Biochemist: The target is the phage regulatory protein Rha from Lachnospiraceae: MHDLRSTTITTLEVAEMMEVEHWEILRKLDGRIKKDGSHAKGYIEVLNDNHLVAADYFIKSSYTDAKGEKRPCYKITKLGCDFLANKFNGEKGVLFTAKYVKRFYELEHMTEAIEKNYDTKSTSLGEVASYTKEMDKRMDKQGSEPYKVCEAFKMVSEQFGIRLPDDFVKVPEYKQTSLFDGISQRNGGCNEI

The starting design is a 63-residue minibinder: MTELERKIAIVKIFIEALEQARRTIERKEGYPGVPKSLTLFIDAHKLLLARLEARLAEERAAQ

Where do they meet?

Structural biologist: Every structure and outcome here is computed; none is measured. The binder has two helices joined by a loop. Its I10, V11 and F14 in helix 1 gather around target Y118, while L40, F41, A44, L47 and L48 in helix 2 cover target L107, M110, T111 and I114. Salt bridges flank this patch.

Biochemist: What does the binder mutation Q20R do?

Structural biologist: It is predicted to be harmless, with no real gain. In helix 1, Q20 has no stable partner, whereas arginine forms salt bridges with target D136 and D140. Exposed ion pairs may barely repay the cost of shedding water. The starting design remains the incumbent, the one we build on.

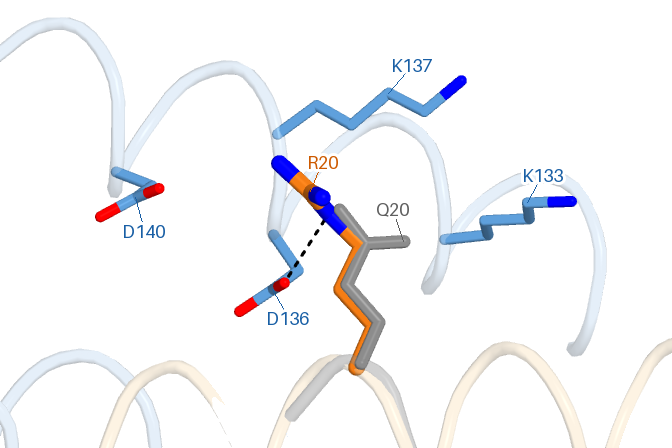
Q20R near target D136, K137 and D140, with the old side chain gray, the new orange and target residues blue. In every panel, a dashed line is a polar contact in that particular model; the text counts only contacts that most of the models share.

Biochemist: And E29Y, at the end of helix 1?

Structural biologist: This mutant is predicted to bind better and becomes the incumbent. Glutamate holds nothing steadily, but tyrosine rests against target P146. The pose shifts, and binder E26 and Y31 gain hydrogen bonds to target T64 and T10, respectively. Aromatic rings suit proline, which may help seat this end.

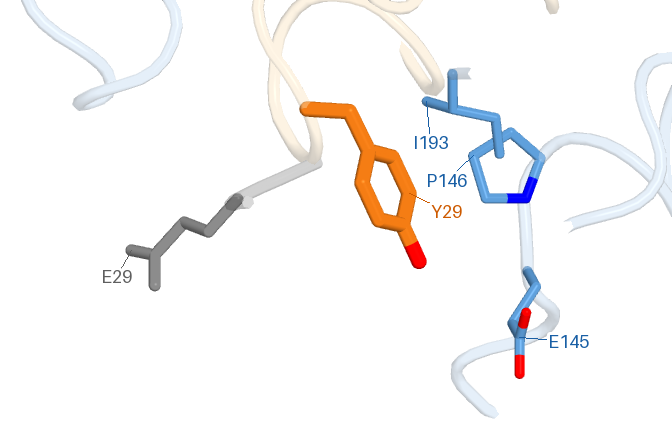
E29Y beside target E145 and P146.

Biochemist: What about F14I with A21V?

Structural biologist: The score rates them level with the incumbent, so neither stays. In helix 1, isoleucine keeps target I162 and adds Y118, while valine keeps target F153 and adds M139. Binder V11, F41 and L48 lose packing, perhaps offsetting those gains.

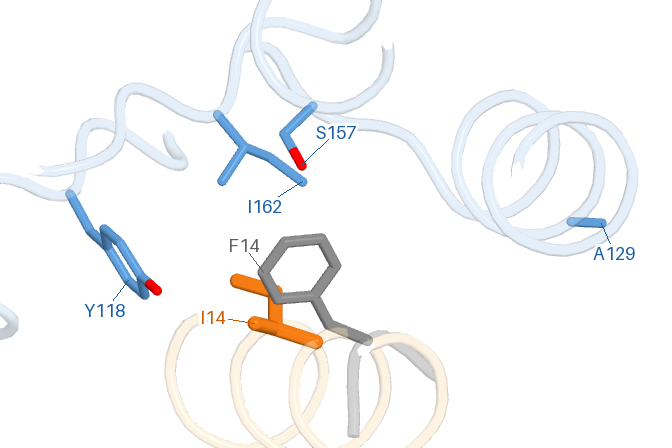
F14I near target Y118 and I162.

Biochemist: How do K28G, Y31I and L38V fare together?

Structural biologist: They are predicted to bind worse and are dropped. Binder K28 loses its salt bridge to target D140. In the loop, isoleucine gives up Y31's packing against target L12 and Y63 and its hydrogen bonds to T10 and T64. V38 meets target F168 more fully than leucine, apparently without compensating.

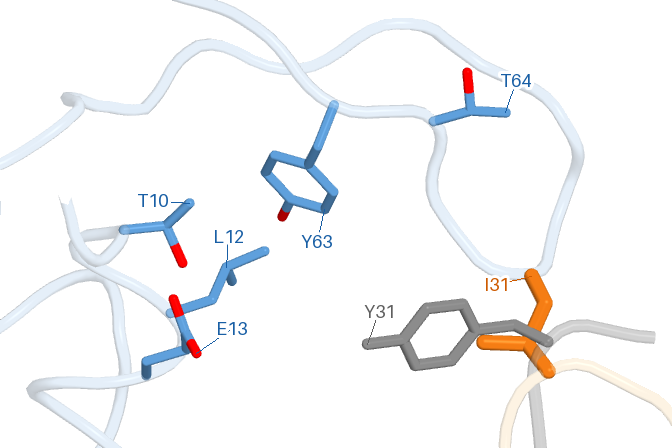
Y31I facing target T10, L12, Y63 and T64.

Biochemist: And L48Q alone, in helix 2?

Structural biologist: The model makes it far less likely to bind, so leucine stays. L48 lies against target I114 and E115, and a polar amide probably suits that spot poorly. The mutant cannot be placed reliably, so its contacts are unknown.

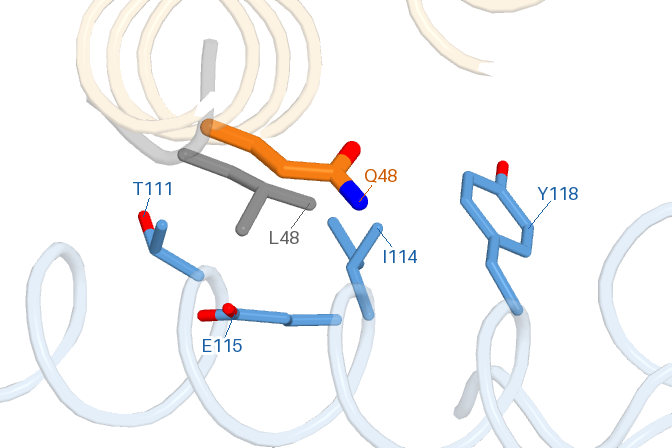
L48Q near target I114 and E115.

Biochemist: What happens with A21Y, P35Q and L40Q?

Structural biologist: The set is predicted to be very harmful and is discarded. In the incumbent, A21 meets target F153, loop residue P35 grazes C150, and L40 covers R103, L107 and M110. No trustworthy pose emerges for the mutant. Crowding by tyrosine or lost hydrophobic packing could each be responsible.

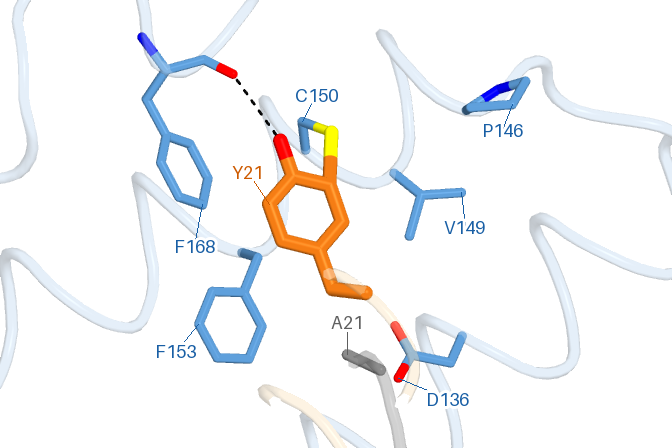
A21Y among target C150, F153 and F168.

Biochemist: Does E16A change anything?

Structural biologist: Predicted binding is essentially unchanged, and the incumbent stands. Neither side chain at this helix 1 position engages the target consistently, which may explain the indifference, although binder F41 and A50 lose some packing.

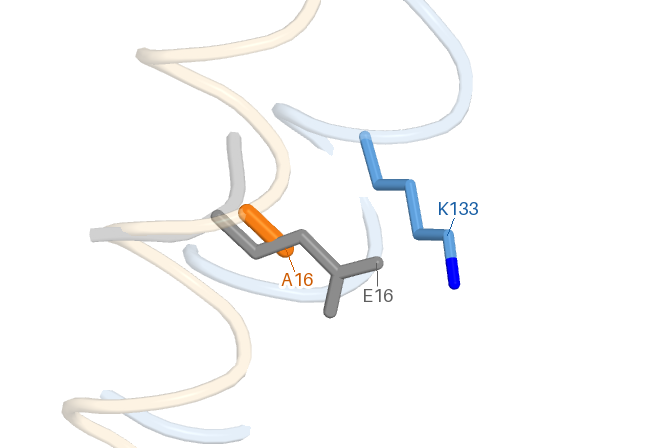
E16A with target K133.

Biochemist: Suppose Q20R returns alongside K7F?

Structural biologist: That mutant is superior by the score, and both mutations are kept. In helix 1, position 7 trades a salt bridge with target D119 for packing against E115 and Y118. R20 pairs with target D136, which glutamine only brushes. Since Q20R alone is neutral, I suspect the aromatic packing, though that comparison uses an earlier background.

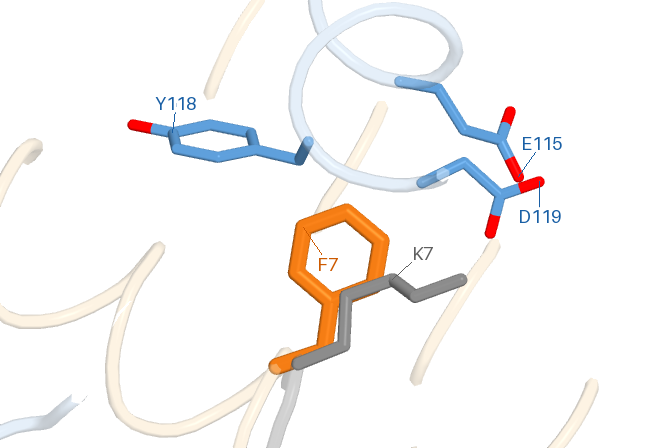
K7F beside target E115, Y118 and D119.

Biochemist: What of L18F with G30N?

Structural biologist: The pair is predicted to bind far worse and is rejected. Position 18 in helix 1 meets target F153 either way, while N30 loses glycine's faint contact with target T64 through A66. Binder E26 and Y31 lose hydrogen bonds to target T64 and T10. The loop may need glycine's flexibility, or the larger ring may displace the helix.

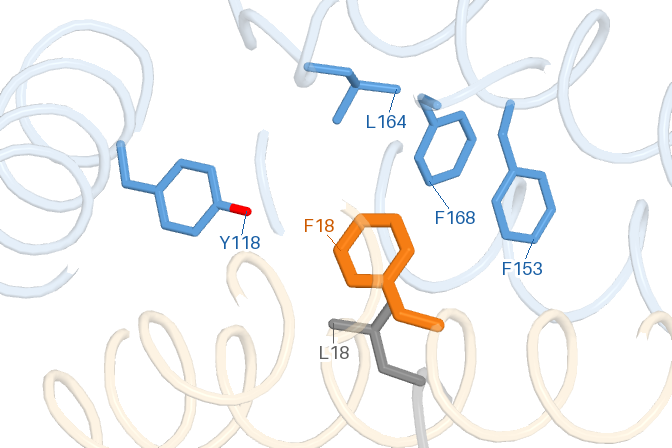
L18F near target F153, L164 and F168.

Biochemist: How about A9Y, K28Y and D43F?

Structural biologist: By the score they are markedly inferior, so none survives. Y9 loses alanine's slight touch on target L125, and Y28 swaps a hydrogen bond to target S144 for a brush with G143. In helix 2, F43 packs against target T8 and L107, which aspartate only skims. Removing a negative charge near target R103 might hurt, but the contacts offer no clear explanation.

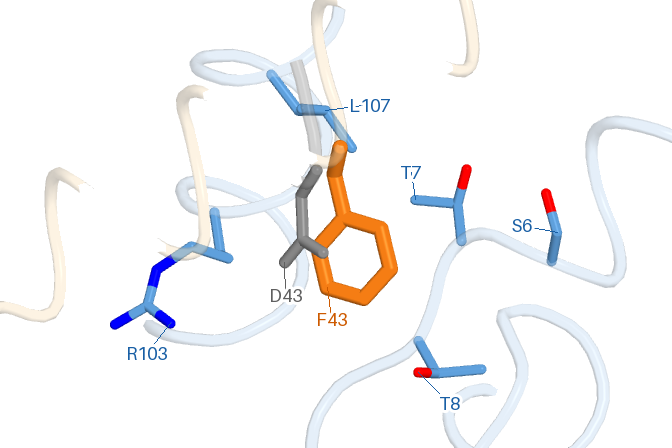
D43F near target T8, R103 and L107.

Biochemist: And T24S, G33W and L38W?

Structural biologist: This mutant is less likely to bind, by the model, and the incumbent holds. W33 in the loop reaches target P172, and W38 in helix 2 presses on C150 and F168, where the old residues make only glancing contacts. But S24 loses threonine's packing on target M139, and binder Y31 loses its bond to target T10. The added bulk may unsettle the loop.

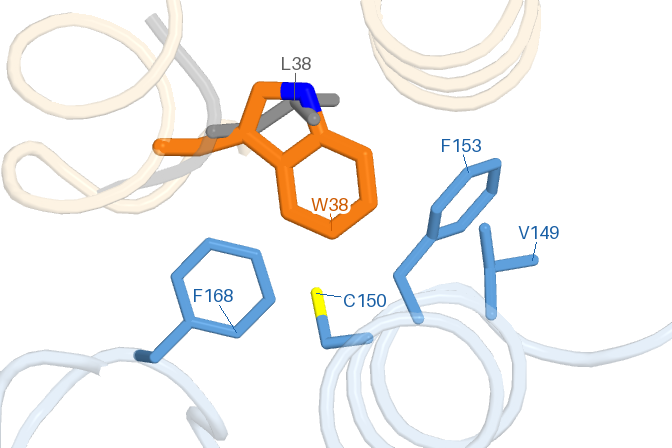
L38W beside target C150 and F168.

Biochemist: What do L48E and A50L do in helix 2?

Structural biologist: Together they are predicted to be severely harmful, so both go. L50 makes fuller contact with target D3 than alanine does. E48 packs against target I114 and E115, but puts a negative charge beside E115. Repulsion is plausible, and together with L48Q this suggests that position 48 needs a nonpolar side chain.

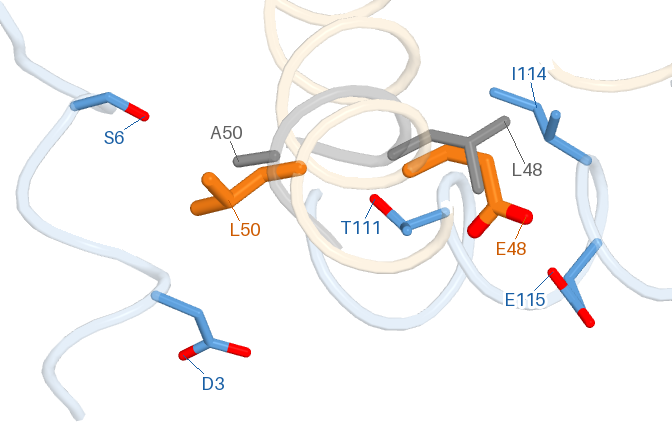
L48E and A50L with target D3, I114 and E115.

Biochemist: What comes of R6K, K28R and S37G?

Structural biologist: They are predicted to bind about as well as the incumbent, which stays. K6 loses arginine's hydrogen bond to the target T123 backbone, and position 28 exchanges a bond to target S144 for a salt bridge with E145. In helix 2, G37 leaves serine's partner, target F168, and bonds through its backbone to D167. The trades seem to cancel.

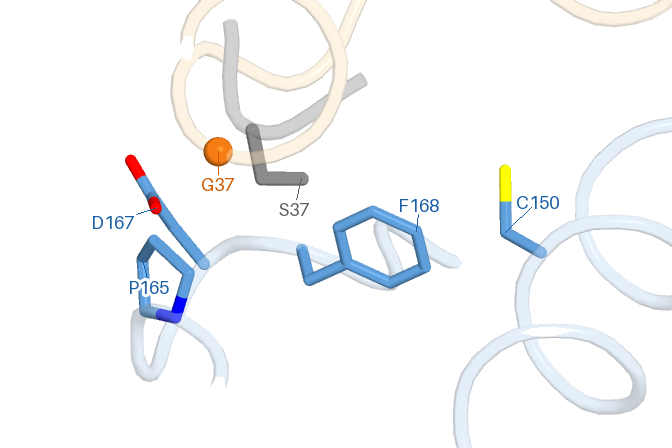
S37G next to target D167 and F168.

Biochemist: And S37G with A21M and A50Q?

Structural biologist: This combination is predicted to be helpful and becomes the incumbent. Where alanine meets target M139 and F153, M21 nestles among C150, F153 and F168, plausibly a good fit for a flexible hydrophobic chain. G37 again bonds to target D167. Q50 turns a faint contact into hydrogen bonds with target S6 and the D3 backbone. No single mutation can take the credit.

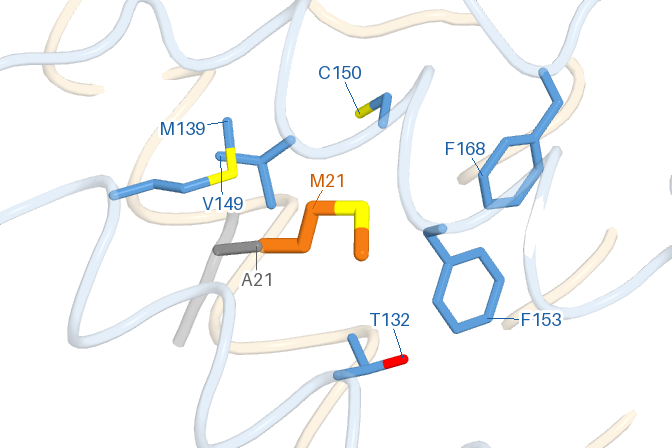
A21M among target C150, F153 and F168.

Biochemist: What about F14M, P32G and F41G?

Structural biologist: By the model, binding is about equally likely, and they are not adopted. M14 keeps target F153 but exchanges L125, V128 and A129 for I162. G32 loses a backbone bond to target K170, and G41 gives up packing on L164, P165 and F168. The pose shifts, and new contacts from binder R6 and F7 may compensate.

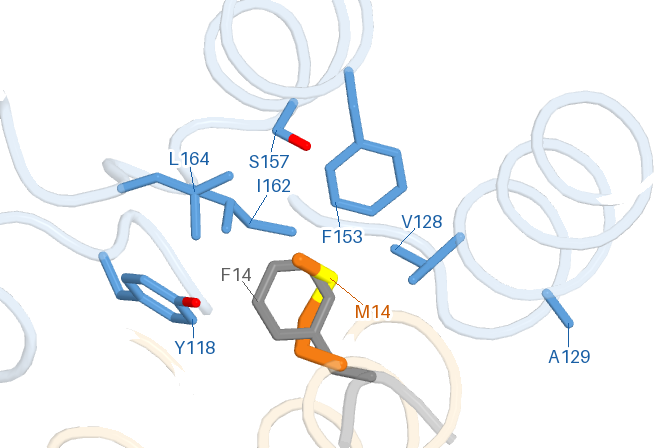
F14M near target V128, A129, F153 and I162.

Biochemist: How does I10L compare?

Structural biologist: It ties by the score, so isoleucine remains. This helix 1 position switches from target L125 to S122, and binder R51 loses a hydrogen bond to target H2. Either aliphatic shape seems acceptable.

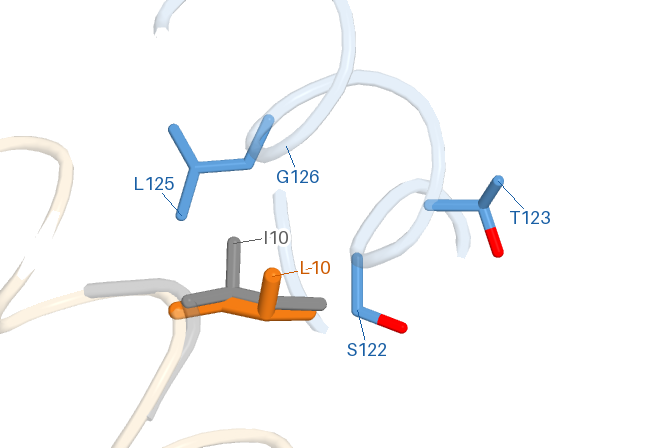
I10L beside target S122 and L125.

Biochemist: And Y31L with L47I?

Structural biologist: The mutant is predicted to bind worse and is set aside. L31 preserves the loop's packing and backbone bond, but has no hydroxyl to offer target T10. In helix 2, I47 keeps target L107 and T111 but loses L4, and binder A44 loses its bond to T111. Either mutation could be at fault.

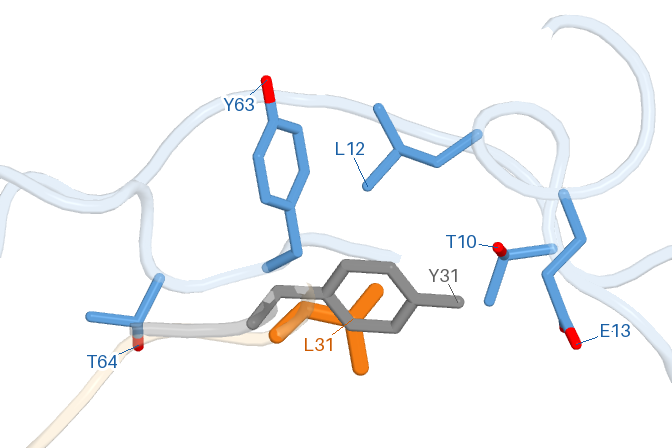
Y31L facing target T10, L12, Y63 and T64.

Biochemist: What happens with M21F, K36N and F41W?

Structural biologist: They are far inferior by the score and are not kept. F21 adds target D136 and V149 but loses F168, N36 forfeits lysine's salt bridge to target E16, and W41 moves from target P165 and F168 toward M110, I114 and F153. Binder T24, I25 and Y29 lose packing, so the larger rings may push helix 1 out of place.

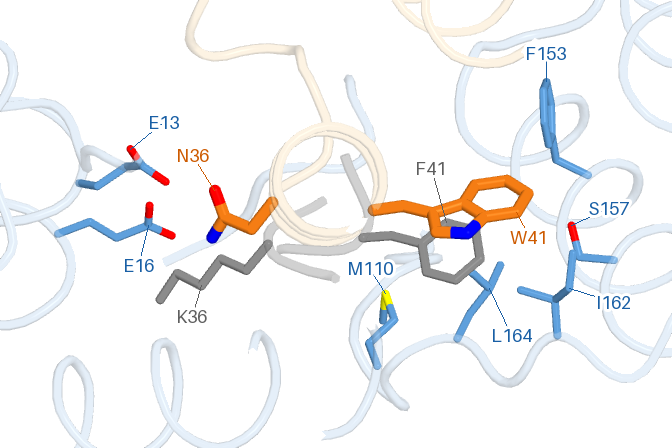
F41W and K36N with target E16, M110, I114 and F153.

Biochemist: Which design comes out best overall?

Structural biologist: The one carrying K7F, Q20R, A21M, E29Y, S37G and A50Q, which has a confidently modelled interface and is predicted to bind far better than the start: MTELERFIAIVKIFIEALERMRRTIERKYGYPGVPKGLTLFIDAHKLLLQRLEARLAEERAAQ

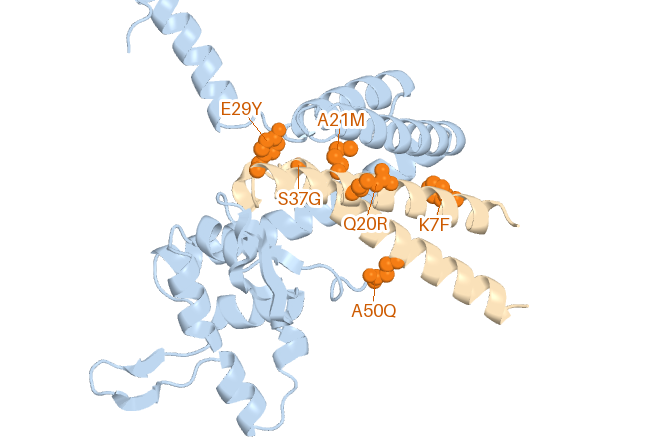
The final complex, with the target pale blue, the binder pale orange and side chains that differ from the start as orange spheres.

Biochemist: So what does this target want from a binder?

Structural biologist: The predictions favor hydrophobic faces on both helices. Binder L40, A44, L47 and L48 follow the target helix from L107 to E115. In helix 1, aromatic F7 meets target Y118, while F14, L18 and flexible M21 surround target F153. Tyrosine at binder position 29, against target P146, is the one gain shown in isolation. Loop residue Y31 supplies both a ring and a hydroxyl, and both mutants replacing it fare worse, though each carries other changes.

Around the edge, the favored design pairs binder R20, K36, D43 and R55 with target D136, E16, R103 and E115, respectively, and adds hydrogen bonds from G37 and Q50. Binder positions 10, 14 and 16 appear tolerant.

Avoid polar or acidic residues at position 48. Less certainly, since the mutations come in groups, avoid aromatic rings at 18 and 21, replacing the loop glycines, and removing the charges at 36 and 43. Extra contacts often fail to improve predicted binding when existing ones are lost along the way.